User: The target is a DUF1318 domain-containing protein from Hahellaceae, possibly just one domain of it, and the binder is a 120-residue nanobody.

Target sequence: MSFTRLSKPLRFLAVLPAIALLSLQAWALDLEEAKNQGLIGEQPNGYVAAVVSSPEAEALVQEINAKREDAYVRVAEKNKIDVSKVGALAGKKLIEKSEPGQFVRLPNGQWQKL

Starting nanobody: QVKLQQSGGGLVQPGGSLRLSCAASESISSNSIMGWYRQAPGNQRELVATIFGGSFILYADSVKGRFTISRDNAKNTVYLQMNNLEPGDTAVYYCNLIEFGASGPSPDYWGQGTQVTVSS

What is the site like?

Expert: It is mostly helical. The target presents nonpolar groups at A71, Y72, V75, I81, V86, L89 and A90, alongside basic residues such as R74, K78 and K93. The nanobody meets it with all three CDRs and some framework. Numbering runs sequentially along each chain, with no antibody scheme. Every structure and outcome here is computed, and none is measured.

User: The first candidate combines N31D, P105I and D108Q. Binder N31 hydrogen-bonds to the backbone of target L89, P105 rests against A71, Y72 and V75, and D108 forms salt bridges with R74 and K78. What happens?

Expert: It scores far below the starting design, and the model cannot place it reliably. Removing an acid from beside two basic residues may hurt, but the three effects cannot be separated.

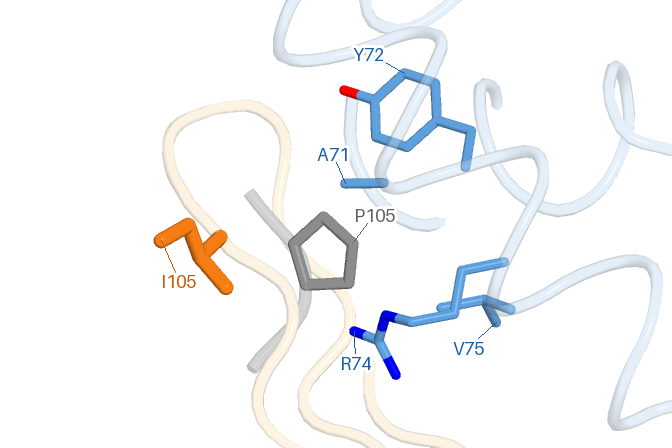
P105I overlaid on the earlier pose near A71, Y72, R74 and V75, with the old side chain gray, the new one orange and target residues blue. In every panel, a dashed line is a polar contact in that particular model; only those that persist from model to model count as bonds in the text.

User: What about S29D, T50F and F100N? Binder S29 grazes target K93, T50 grazes N79, and F100 lies against V86, L89, A90 and K93.

Expert: This candidate is much less likely to bind, by the model, and has no dependable pose. A small amide is probably a poor match for the nonpolar patch under F100, though the other replacements could contribute.

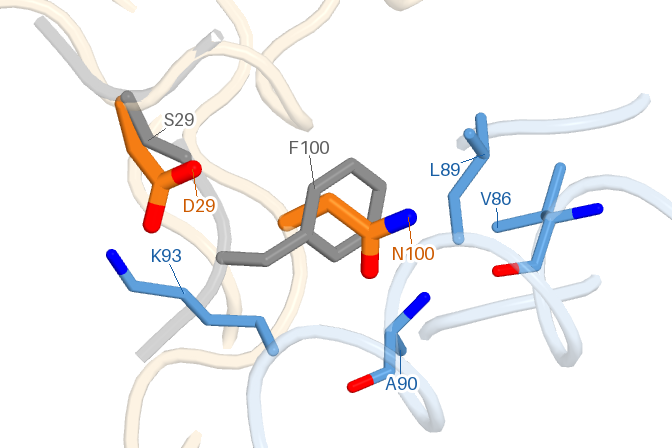
F100N and S29D overlaid on the earlier pose near target V86, L89, A90 and K93.

User: And S29W, N31E and I33Y, all in CDR1? S29 brushes target K93, while N31 and I33 both contact L89.

Expert: The predicted binding is worse, and the placement is uncertain. All three side chains grow, so crowding is plausible, but none can be singled out.

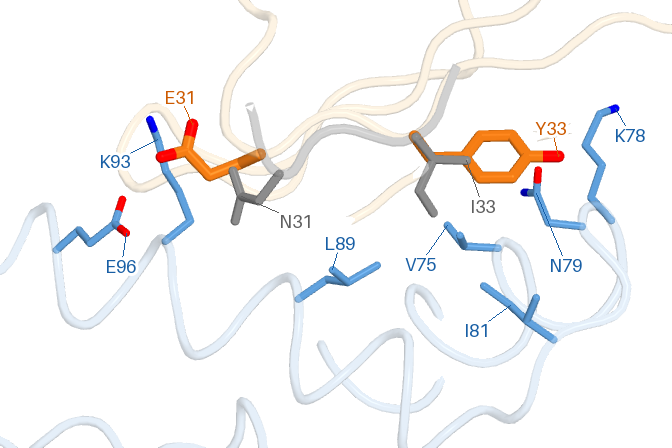
N31E and I33Y overlaid on the earlier pose near target residues including L89, K93 and E96.

User: How does F100L fare alone, where the ring meets target V86, L89, A90 and K93?

Expert: It scores far below the parent sequence, still the starting design, and no trustworthy pose emerges. Leucine is also hydrophobic, so the patch seems to need the ring's size or flat shape.

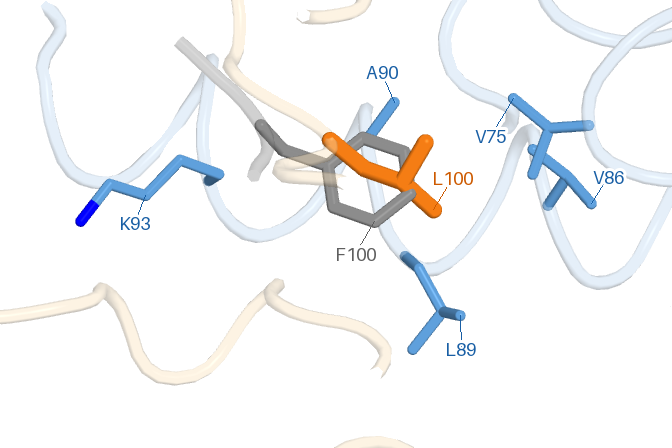
F100L overlaid on the earlier pose near target V75, V86, L89, A90 and K93.

User: Next come S30K, P105L and S106P. Binder S30 has no steady partner, P105 touches target A71, Y72 and V75, and the S106 backbone hydrogen-bonds to R74.

Expert: The modelled interface improves, and this becomes the parent sequence. L105 reaches target K67 and R68, P106 takes over A71 and V75, and K30 makes no lasting contact. Binder F100 trades side-chain contact with K93 for Y72, S29 settles against K93, and N31 swaps its bond to L89 for one to E96. D108 loses its salt bridge to R74. CDR3 may fit the helix better, but the credit belongs to the set.

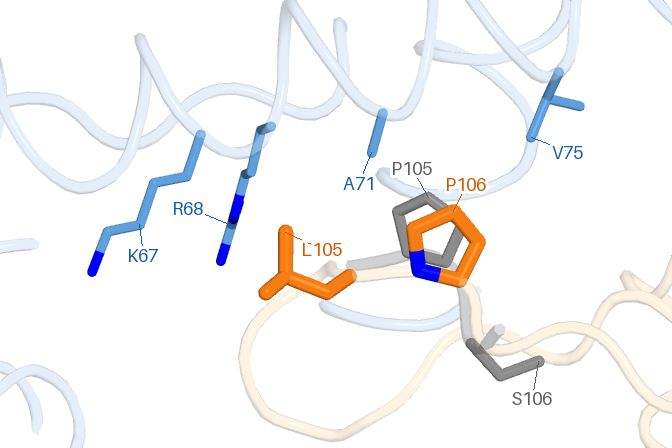
P105L and S106P near target K67, R68, A71 and V75, with the old binder overlaid on the new pose.

User: Binder I98 sits against target V75. What does I98E do?

Expert: The modelled interaction gets much weaker. Yet E98 keeps touching V75 and forms salt bridges with R74 and K78, while D108 regains R74. The likely cost is stripping water from a charge beside a nonpolar surface, which the new pairs may not repay.

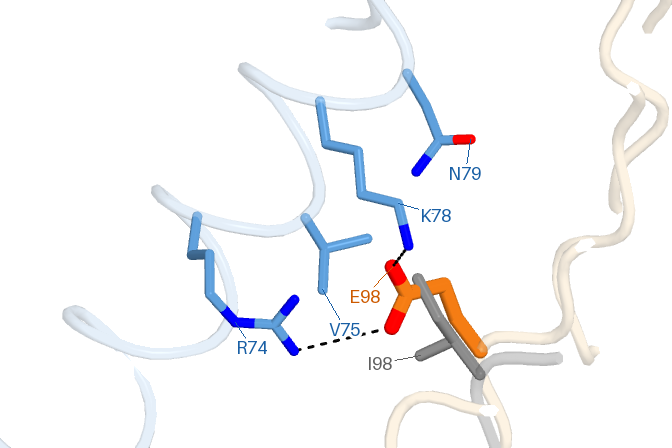
I98E beside target R74, V75, K78 and N79.

User: And N96V, where the binder's asparagine hydrogen-bonds to target K78?

Expert: It is predicted to bind far worse, with no reliable arrangement of the chains. Valine cannot accept a hydrogen bond from lysine, which may explain the loss.

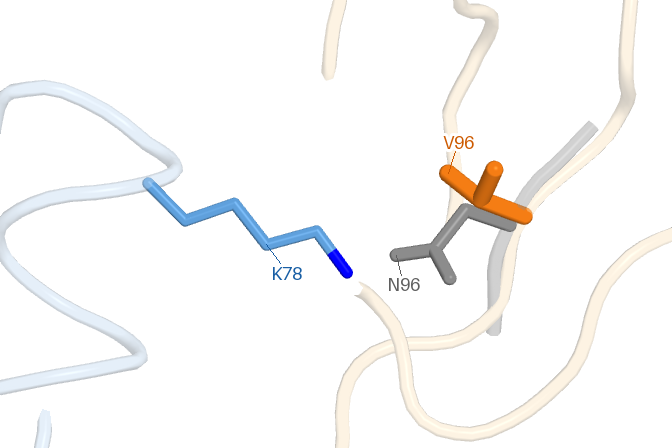
N96V overlaid on the earlier pose beside target K78.

User: Binder T50 now touches target N79 and hydrogen-bonds to it. What about T50S?

Expert: This candidate scores far below the parent sequence, and its pose is uncertain. Serine keeps the hydroxyl, so threonine's methyl presumably fills space or holds that hydroxyl in position.

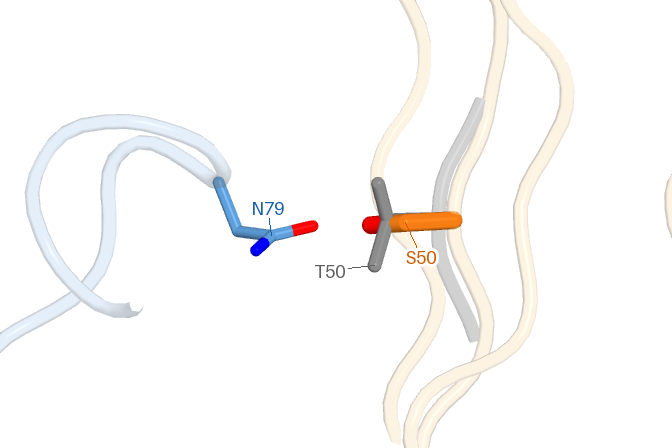
T50S overlaid on the earlier pose beside target N79.

User: Does S32G matter, given that binder S32 has no stable target contact?

Expert: The modelled interface deteriorates. G32 has no steady partner either, so contacts do not explain it. Glycine might loosen CDR1.

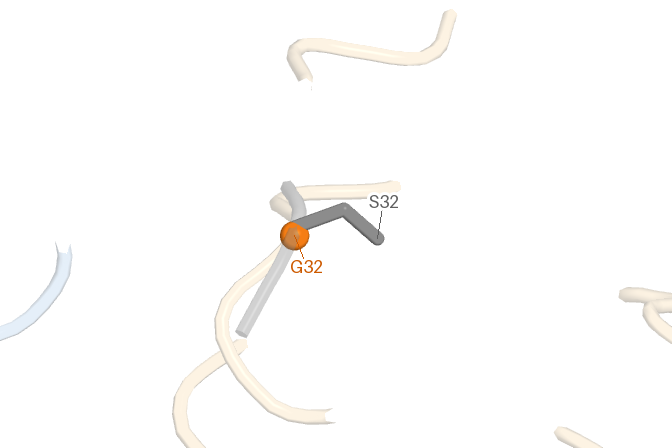
S32G, with no target residue close enough to draw.

User: The backbone of binder S103 hydrogen-bonds to target R68. How does S103D compare?

Expert: It is predicted to bind better and is carried forward. D103 keeps the same backbone bond, while binder K30 gains a salt bridge with target E96 and F56 meets K85. An acid may suit these basic surroundings, although D103 itself shows no salt bridge.

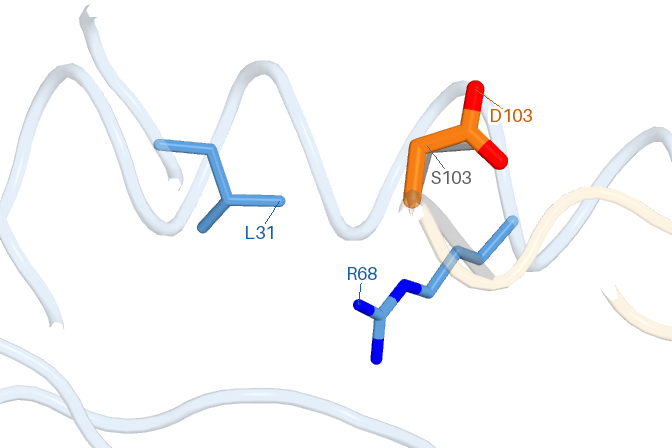
S103D beside target L31 and R68.

User: What about P106S, restoring the original serine? The proline lies against target A71 and V75, with a backbone hydrogen bond to R74.

Expert: The candidate is less likely to bind, by the model. S106 only skims A71 and V75. Binder A102 gains a backbone bond to R68, but Y37 and N96 lose their bonds to K78, and L47 leaves K80. Proline's ring and rigidity probably help seat the wider interface.

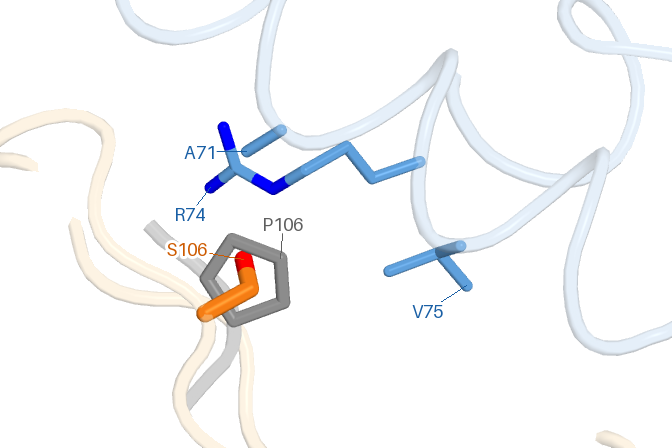
P106S beside target A71, R74 and V75.

User: And N96A, at the binder position that hydrogen-bonds to target K78?

Expert: It scores below the parent sequence. A96 makes no steady contact. Alanine and valine both lack the amide, which suggests that the bond to K78 matters.

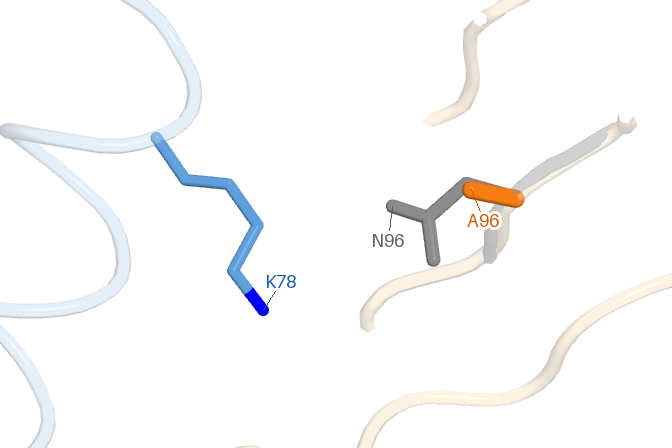
N96A beside target K78.

User: Binder N31 now touches target L89, K92 and K93 and hydrogen-bonds to E96. What does N31S do?

Expert: Predicted binding is about the same, so the parent sequence stays. S31 touches L89 and hydrogen-bonds to its backbone. Binder K30 loses its salt bridge with E96, and F52 exchanges N79 for K85. The gains and losses appear to balance.

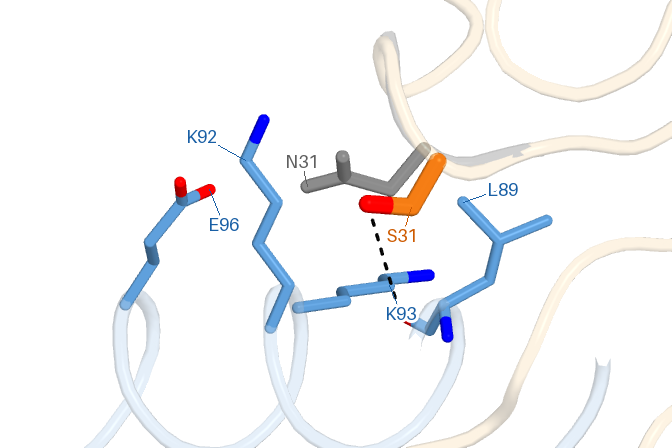
N31S beside target L89, K92, K93 and E96.

User: What about F100T? The ring covers target Y72, V86, L89 and A90, and the backbone hydrogen-bonds to K93.

Expert: The modelled interaction gets far weaker, with no convincing pose. As with leucine and asparagine, the side chain is probably too small to span this patch.

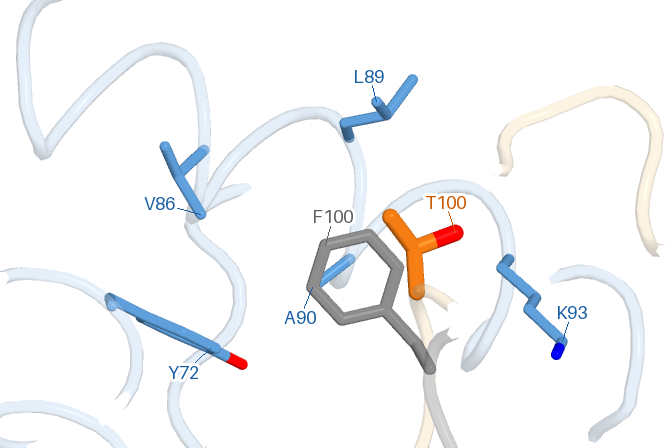
F100T overlaid on the earlier pose near target Y72, V86, L89, A90 and K93.

User: Binder F52, in CDR2, lies against target N79, I81 and L89. How does F52P fare?

Expert: It scores above the parent sequence and replaces it. P52 touches only I81, binder F56 now joins it there, and N31 loses its bond to E96. Position 52 has fewer partners, so the gain may come from a CDR2 shape that fits I81 better.

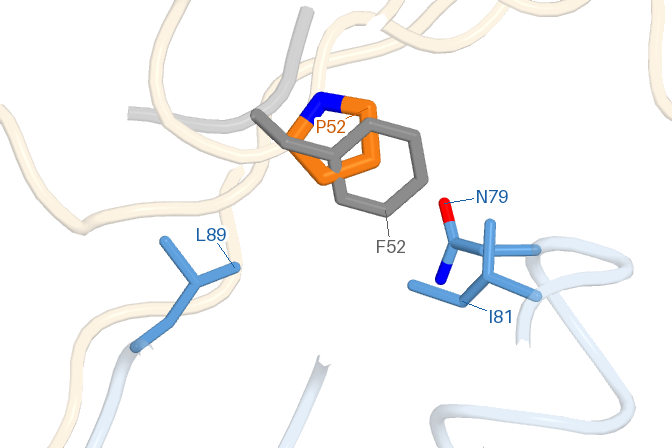
F52P beside target N79, I81 and L89.

User: Binder G104 lightly touches target R68, Y72 and L94. What happens with G104A?

Expert: The modelled interface deteriorates sharply. A104 just grazes A71, D103 loses its backbone bond to R68, and L105 leaves K67 and R68. Even a methyl seems to disturb this turn.

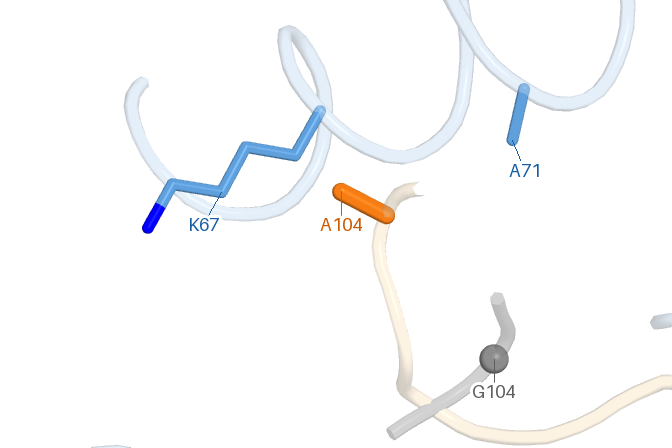
G104A near target K67 and A71, with the old binder overlaid on the new pose.

User: And G104T, replacing that same glycine near target R68, Y72 and L94?

Expert: It is predicted to bind much worse. T104 reaches target I64 and K67, but L105 loses K67 and R68, and P106 loses V75. Both replacements displace their neighbors, suggesting that the loop needs glycine's small size or backbone freedom.

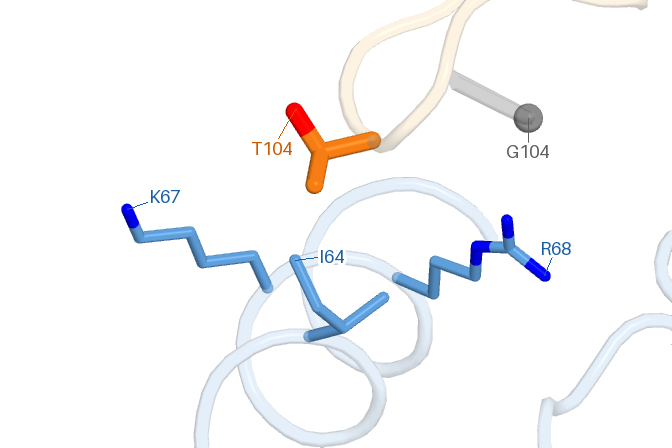
G104T near target I64, K67 and R68, with the old binder overlaid on the new pose.

User: Which design is best overall?

Expert: It is the one carrying S30K, F52P, S103D, P105L and S106P. It scores far above the start, and the model is confident in its interface, though real binding is unknown.

Final sequence: QVKLQQSGGGLVQPGGSLRLSCAASESISKNSIMGWYRQAPGNQRELVATIPGGSFILYADSVKGRFTISRDNAKNTVYLQMNNLEPGDTAVYYCNLIEFGADGLPPDYWGQGTQVTVSS

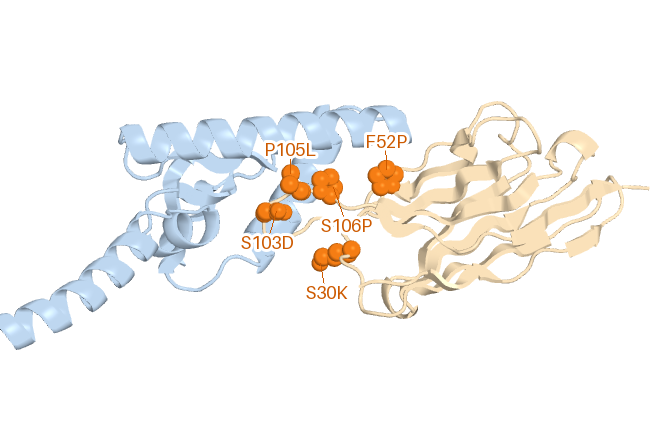
The final complex, with the target pale blue, the binder pale orange and side chains that differ from the start as orange spheres.

User: So what does this target want from a binder?

Expert: The predictions favor a nonpolar center, with binder F100 spanning target Y72, V86, L89 and A90, and I98 against V75. They favor a CDR3 with aspartate at 103 near R68, glycine at 104, and proline at 106 against A71 and V75. L105 meets K67 and R68, though its benefit is never isolated. In CDR2, they favor proline at 52, with F56 alongside it on I81.

Polar contacts border that center. The model prefers asparagine at binder position 96 for target K78 and threonine at 50 for N79. The best design also has Y37, D108 and W110 engaging K78, and E99 paired with K93. Position 31 accepts asparagine or serine.

The predictions argue against shrinking F100, adding a side chain at 104, making 96 nonpolar, trimming T50 or putting glycine at 32. They also disfavor an acid at 98, where new salt bridges to this basic site come with much weaker predicted binding.